Designing a minibinder against a CopG family protein

The target was a ribbon-helix-helix protein of the CopG family from Hamadaea.

Target sequence: MTEPGSEKSRTTKPNEPGAKPGDGKVVRLSLSLDTQLDTRLREAAAESGVTISAWVSQAIEERLDRIKADLEEDAMIQQRLRELDEFFGPVPDDIAREVDEEMIRLGLMDPKDRR

Starting binder sequence: RRRKYLKLLRKKKKGLEKALKALEESSDDEDDEEVREIKRKAEELIKVVDEVIDDLDDDDDDDEADEEFIMKLIRRLAQRVQLFIHIIKAIISR

Structure prediction before any mutation:
Amino acid sequence: MTEPGSEKSRTTKPNEPGAKPGDGKVVRLSLSLDTQLDTRLREAAAESGVTISAWVSQAIEERLDRIKADLEEDAMIQQRLRELDEFFGPVPDDIAREVDEEMIRLGLMDPKDRR
Amino acid sequence: RRRKYLKLLRKKKKGLEKALKALEESSDDEDDEEVREIKRKAEELIKVVDEVIDDLDDDDDDDEADEEFIMKLIRRLAQRVQLFIHIIKAIISR
């Protein structure tokens, strides 16, 4: 009557309905990959014990997270620079020039970077 | 190149610390609100310099795509340190 072992050529189909943190929606995305990249992807997913879709989703998330982290770090540094300007006030031109000339002598700054 | 940035920041930090010590020895700064505020700001600036030194010293990374940003940060920080050195020396002289 019923057969359990539906070991189709691919692993797993509906095996993890569990609780999803997001809104639960998924979309279908079609990609064109170089054949060598397709092979590397399939091997990586198999080594990780996950589906190709799960592997790709994680890789995309990781790259987006890295991009966000880089932007947040840059924003933190810019905020610190603004805090320096607000807290300490403007630097007179003669003092700025003194430091700039020192940095140029040390090879830390190009004369055209004064602006 | 990062080694040279660190050398500059450490030089500027030492100059500010020396000026602060001279300020404490030359005047009673508890009775002067302006002196207390400048001392507080100078100490905070030293903390910022130390944080940047630690970040640069701890970063033995490989790619330097952001060297221009690092130069701009160091430039502005060094300018602020030099400003406070001049302010403190002016206070001591009055």

All structures and outcomes here were predicted by computation, not measured, and real binding may differ.

The first trial made F69L in the starting binder's third helix, where F69 rested against the target's I77. The variant was expected to be a stronger binder and became the reference, the design against which new replacements were judged. L69 kept that contact and also reached the target's D74 and Q78, suggesting that a smaller, more flexible hydrophobic group fitted better.

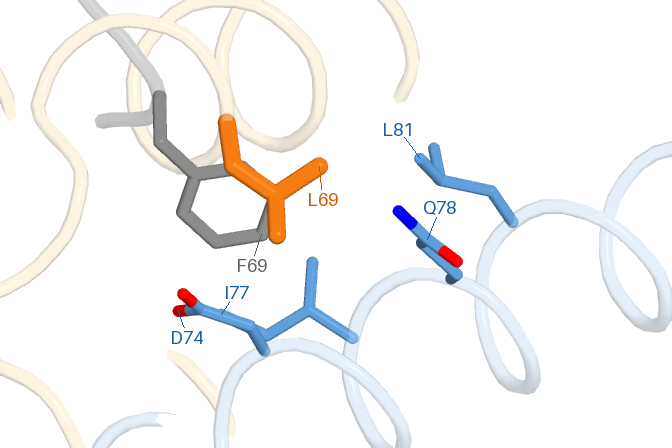
F69L near the target's D74, I77, Q78 and L81, with the old side chain gray, the new one orange and target residues blue. Only one of the repeated predictions is pictured each time, with dashes for its possible hydrogen bonds; a bond that most other predictions lack is treated as absent in the text.

Trial 2 combined Y5F and K12R in the first helix. Y5 lay against the target's L108, and K12 formed a salt bridge with its E102. A weaker binder was expected, so both were dropped. F5 touched the target's M103 and L108, and R12 kept the bridge, but the binder's M71 lost the target's M109 and D113, while its D66 approached the target's acidic D70 and E73. Lost packing and charge repulsion may explain the decline, though neither replacement was tested alone.

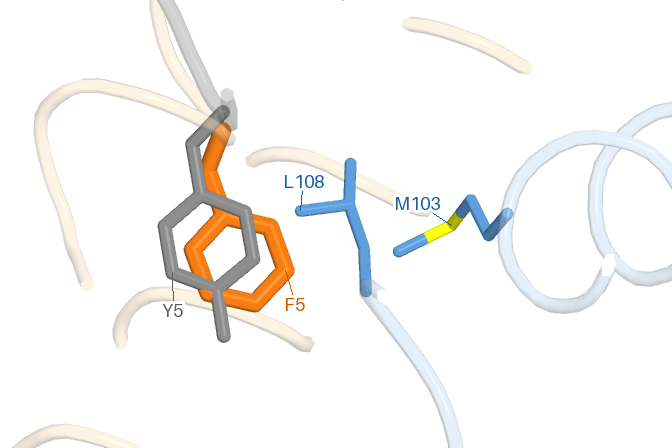
Y5F beside the target's M103 and L108.

Trial 3 paired D63S, at a loop position without steady target contact, with F84R, where the ring had touched the target's F88. This design was expected to be a stronger binder and became the reference. S63 hydrogen-bonded to the target's E73, and the binder's Y5, A65 and D66 gained contacts, while R84 made no lasting ones. Removing a negative charge near an acidic surface plausibly helped, but the credit cannot be divided.

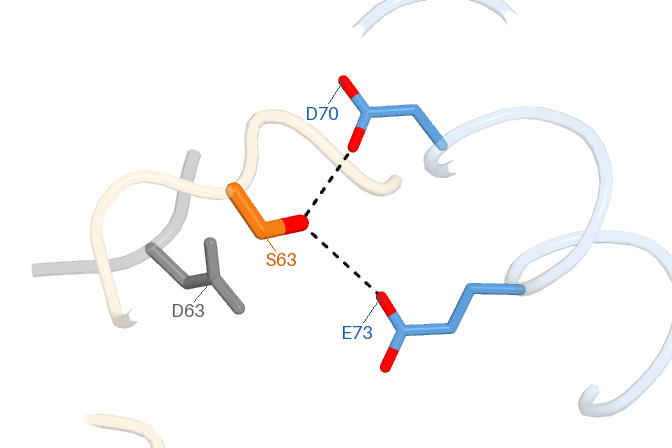
D63S with the target's D70 and E73.

R2F, E64H and R75Q came together in trial 4. R2 and R75 formed salt bridges with the target's E73 and D100, respectively, and the backbone of E64 bonded to its D70. Expected binding was about the same, and the reference stayed. F2 lost steady contact and H64 only brushed the target, but Q75 hydrogen-bonded to the target's D100 and still touched M103 and M109. New contacts from the binder's A65 and M71 may have offset the losses.

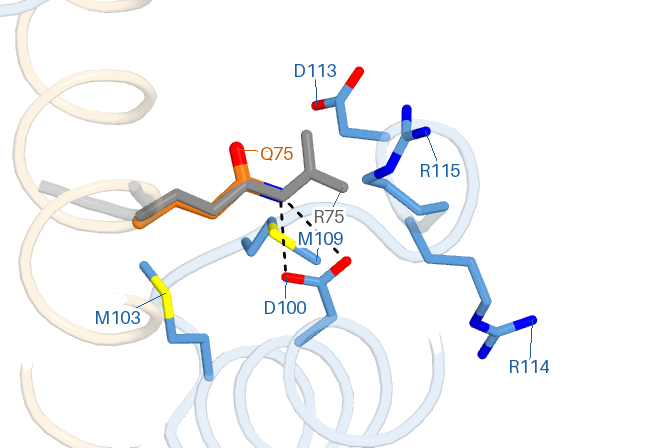
R75Q among the target's D100, M103, M109 and D113.

Trial 5 made A78R in the third helix, where alanine grazed the target's V99. The result was expected to be a far weaker binder and was discarded. No reliable bound arrangement emerged. Probably the long, charged arginine had no room where the helix lay close to the target.

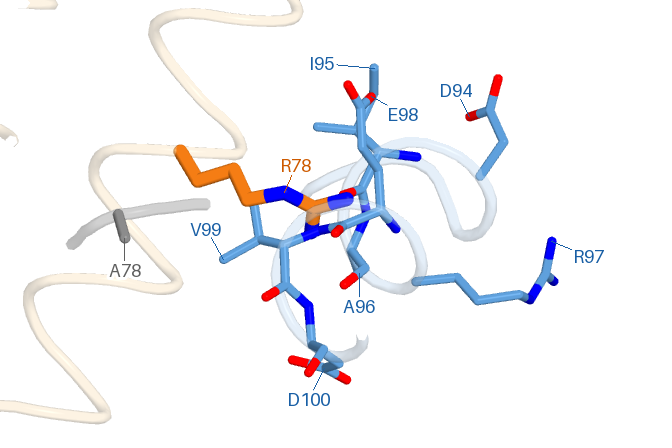
A78R laid onto the earlier design's pose, near the target's I95, E98 and V99.

Trial 6 joined D55E with D66K. D55, in the second helix, touched the target's M76 and paired with its R80, while the backbone of D66 bonded to the target's D74. The pair was expected to bind about as well as the reference and was not kept. E55 preserved the old contacts, and K66 formed salt bridges with the target's D70, E73 and D74. However, the binder's S63 and A65 let go of E73, perhaps cancelling the gain.

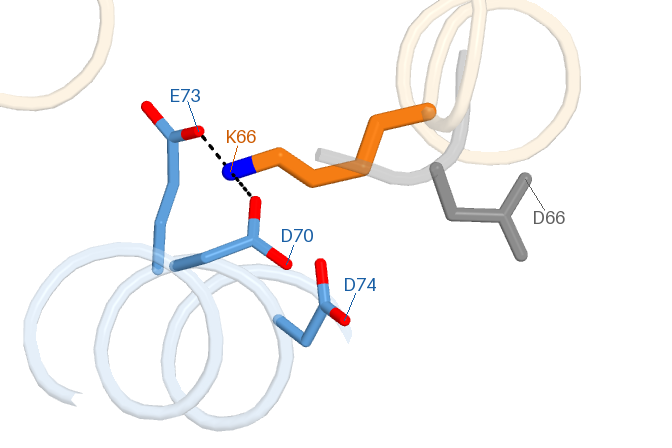
D66K facing the target's D70, E73 and D74.

In trial 7, K11F replaced a lysine paired with the target's E102, and E64N altered the residue whose backbone bonded to the target's D70. Predicted strength hardly moved, and neither was retained. F11 barely reached E102, so that bridge seemed dispensable. N64 kept the backbone bond, which needs no particular side chain.

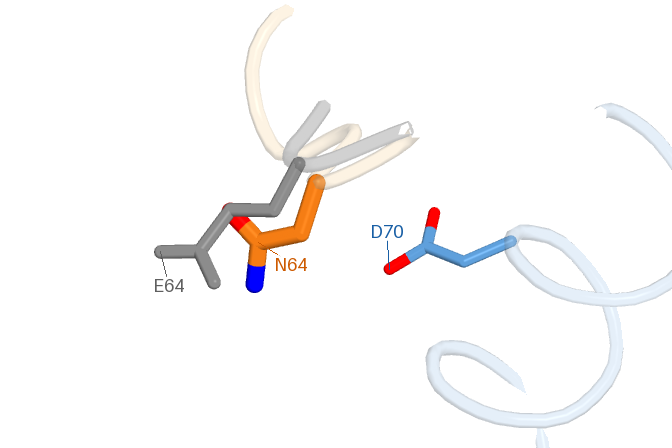
E64N next to the target's D70.

Trial 8 tested K4R, at a first-helix lysine resting on the target's L108. An equally good binder was expected, leaving the reference in place. R4 kept that contact and hydrogen-bonded to the backbone of the target's L106. An exposed bond like this may add little because water competes for it.

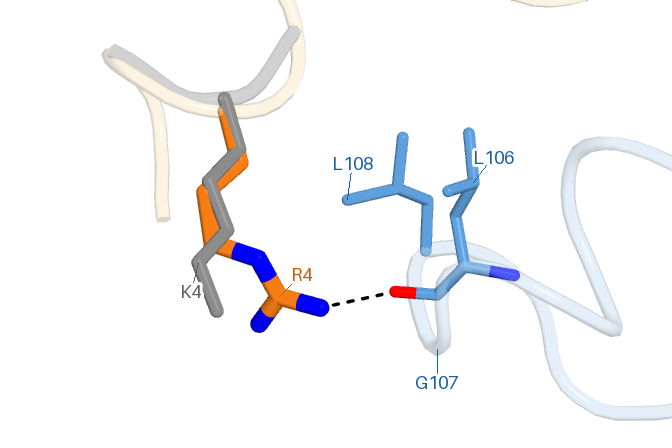
K4R by the target's L106, G107 and L108.

Trial 9 tried D55E alone, at the aspartate touching the target's M76 and R80. The variant was expected to be neither stronger nor weaker as a binder and was set aside. E55 made the same contacts, suggesting that either acid could reach the flexible arginine.

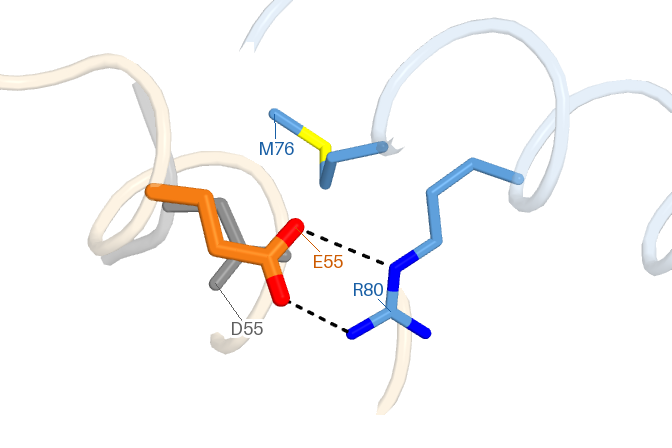
D55E with the target's M76 and R80.

Trial 10 grouped K4M, I74V and Q82E. On the target, K4 touched L108, I74 grazed M103, and Q82 lay against I95, E98 and V99. Expected binding was essentially unchanged, so the reference stood. M4 and V74 behaved like their predecessors. E82 kept the hydrophobic contacts but placed a negative charge near the target's E98, with no evident net cost.

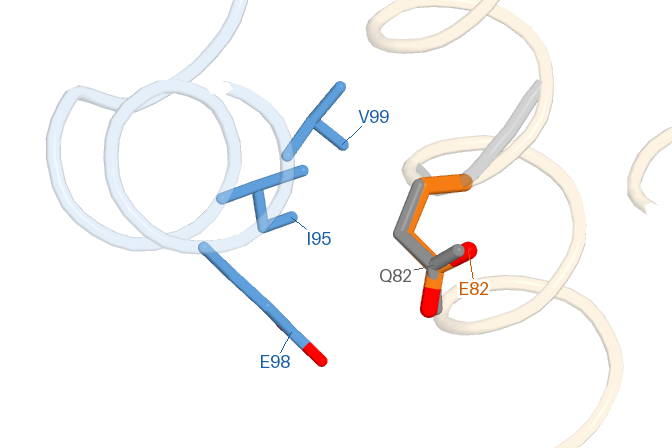
Q82E against the target's I95, E98 and V99.

Trial 11 made K41M, where the second helix lightly touched the target's F88. It was expected to be a comparable binder and was not adopted. M41 lay against the target's F87 and F88. Methionine suits aromatic neighbours, so the contacts do not explain the lack of gain.

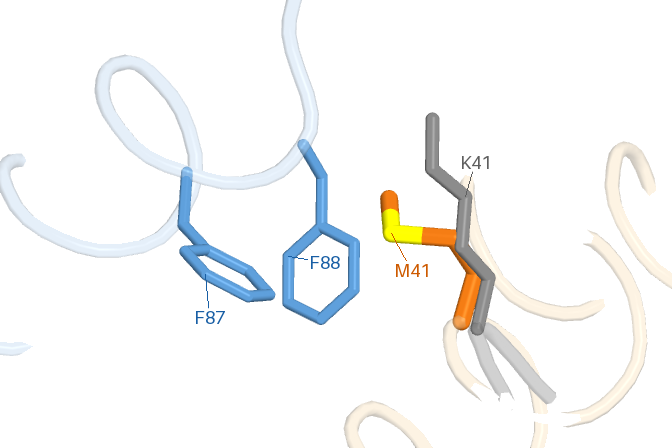
K41M beside the target's F87 and F88.

Trial 12 combined V48M, D55E and D59G. V48 scarcely reached the target's L84, D55 met its M76 and R80, and loop residue D59 had no steady partner. A stronger binder was expected, and all three entered the reference. M48 nestled against the target's L84 and F88, and the binder's K41 engaged F87 and F88. E55 kept the earlier contacts, while G59 stayed clear. Since D55E alone had been neutral, better hydrophobic filling by methionine is a likely cause, though glycine may have contributed.

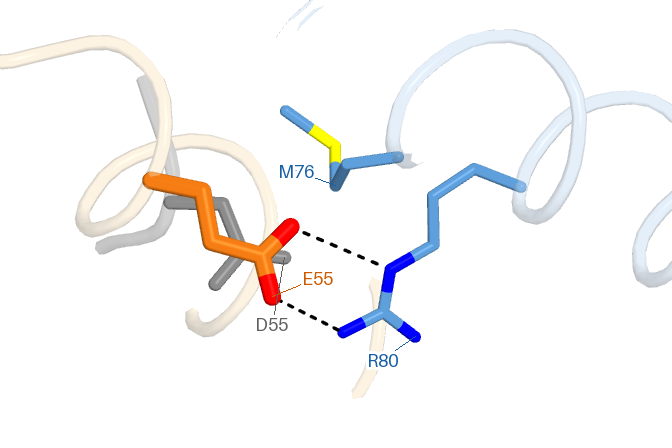
D55E near the target's M76 and R80.

Trial 13 brought L56R, M71I and A78K. On the target, L56 brushed E73, M76 and I77, M71 touched D113, and A78 grazed V99. This was expected to be a much weaker binder and was rejected. The complex could not be placed confidently. Lysine may have crowded position 78, as suspected for arginine, but the other replacements could share the blame.

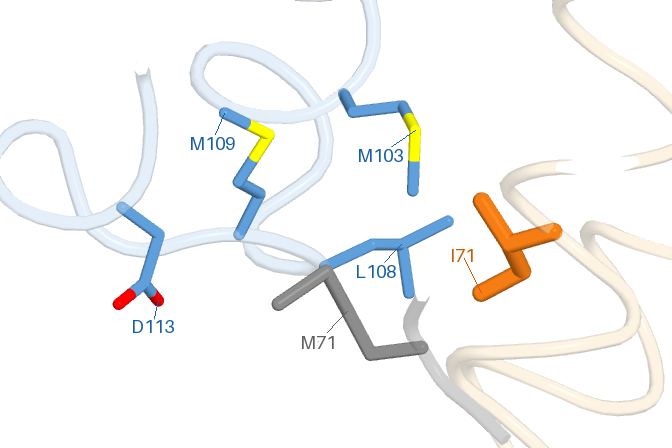
M71I laid onto the earlier design's pose, near the target's M103, L108, M109 and D113.

Trial 14 returned to D66K, with the aspartate now only skimming the target's D74. The design was expected to be a stronger binder and became the reference. K66 formed salt bridges with the target's D70, E73 and D74 and bonded to the backbone of D70. Reversing the charge presumably suited this acidic cluster. Similar bridges had brought no gain in trial 6, where neighbouring contacts were lost, so the benefit apparently depended on the surrounding design.

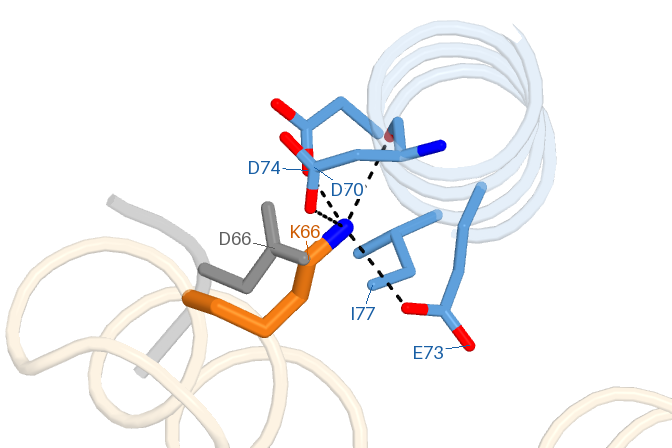
D66K among the target's D70, E73, D74 and I77.

Trial 15 made E64P at the start of the third helix, where glutamate no longer held the target steadily. The expectation was a similar binder, and the reference remained. P64 made no lasting contact either, and proline is often tolerated in a helix's first turn.

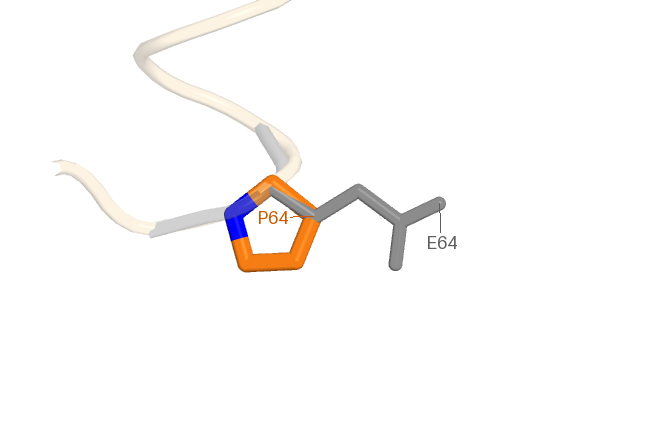
E64P, with no target residue close enough to be drawn.

Trial 16 revisited K4R, with the lysine still against the target's L108. No change in strength was expected, and it was left out. R4 again bonded to the backbone of the target's L106, apparently to little effect.

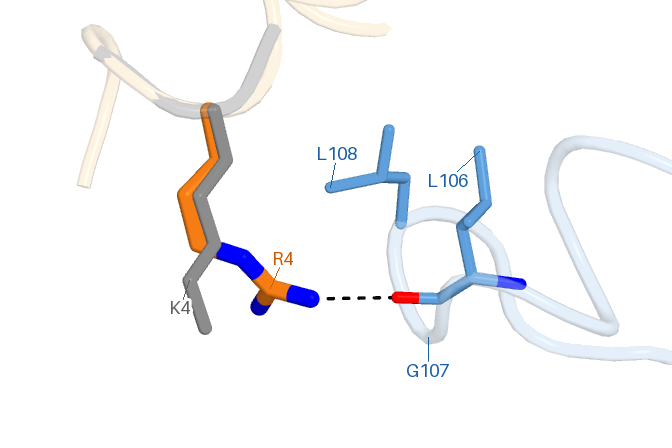
K4R alongside the target's L106, G107 and L108.

The best design came from trial 14 and carried V48M, D55E, D59G, D63S, D66K, F69L and F84R. It was expected to be a far stronger binder than the starting design, with a confidently predicted interface.

Final binder sequence: RRRKYLKLLRKKKKGLEKALKALEESSDDEDDEEVREIKRKAEELIKMVDEVIDELDDGDDDSEAKEELIMKLIRRLAQRVQLRIHIIKAIISR

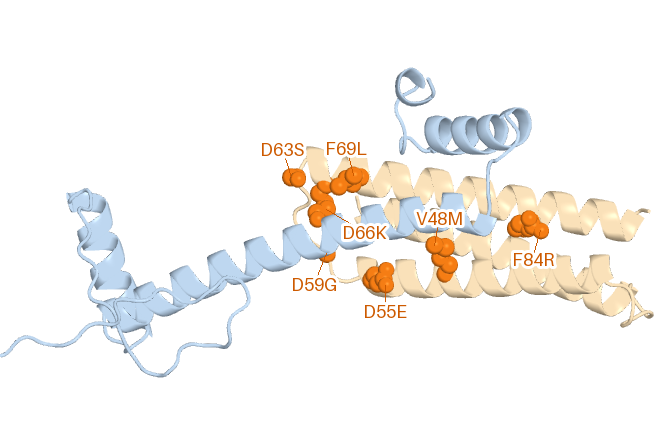
The final complex, with the target pale blue, the binder pale orange and side chains that differ from the start as orange spheres.

The predictions favor hydrophobic side chains along the target's nonpolar stretches: binder L69 and L73 at I77, L45, M48 and L77 around L84 and F88, L83 at V91 and I95, and Y5 and L8 at M103 and L108. Leucine was preferred to phenylalanine at binder position 69.

They also favor complementary charge, most clearly binder K66 facing the target's D70, E73 and D74. The final model paired binder E51 and E55 with the target's R80, and binder R75 and R80 with the target's D100 and D85, respectively, although glutamine was tolerated at 75 alongside other replacements. Binder positions 4 and 64 accepted several side chains. The predictions argue for keeping binder position 78 small, avoiding long, charged residues there, and limiting negative charge near the target's acidic cluster.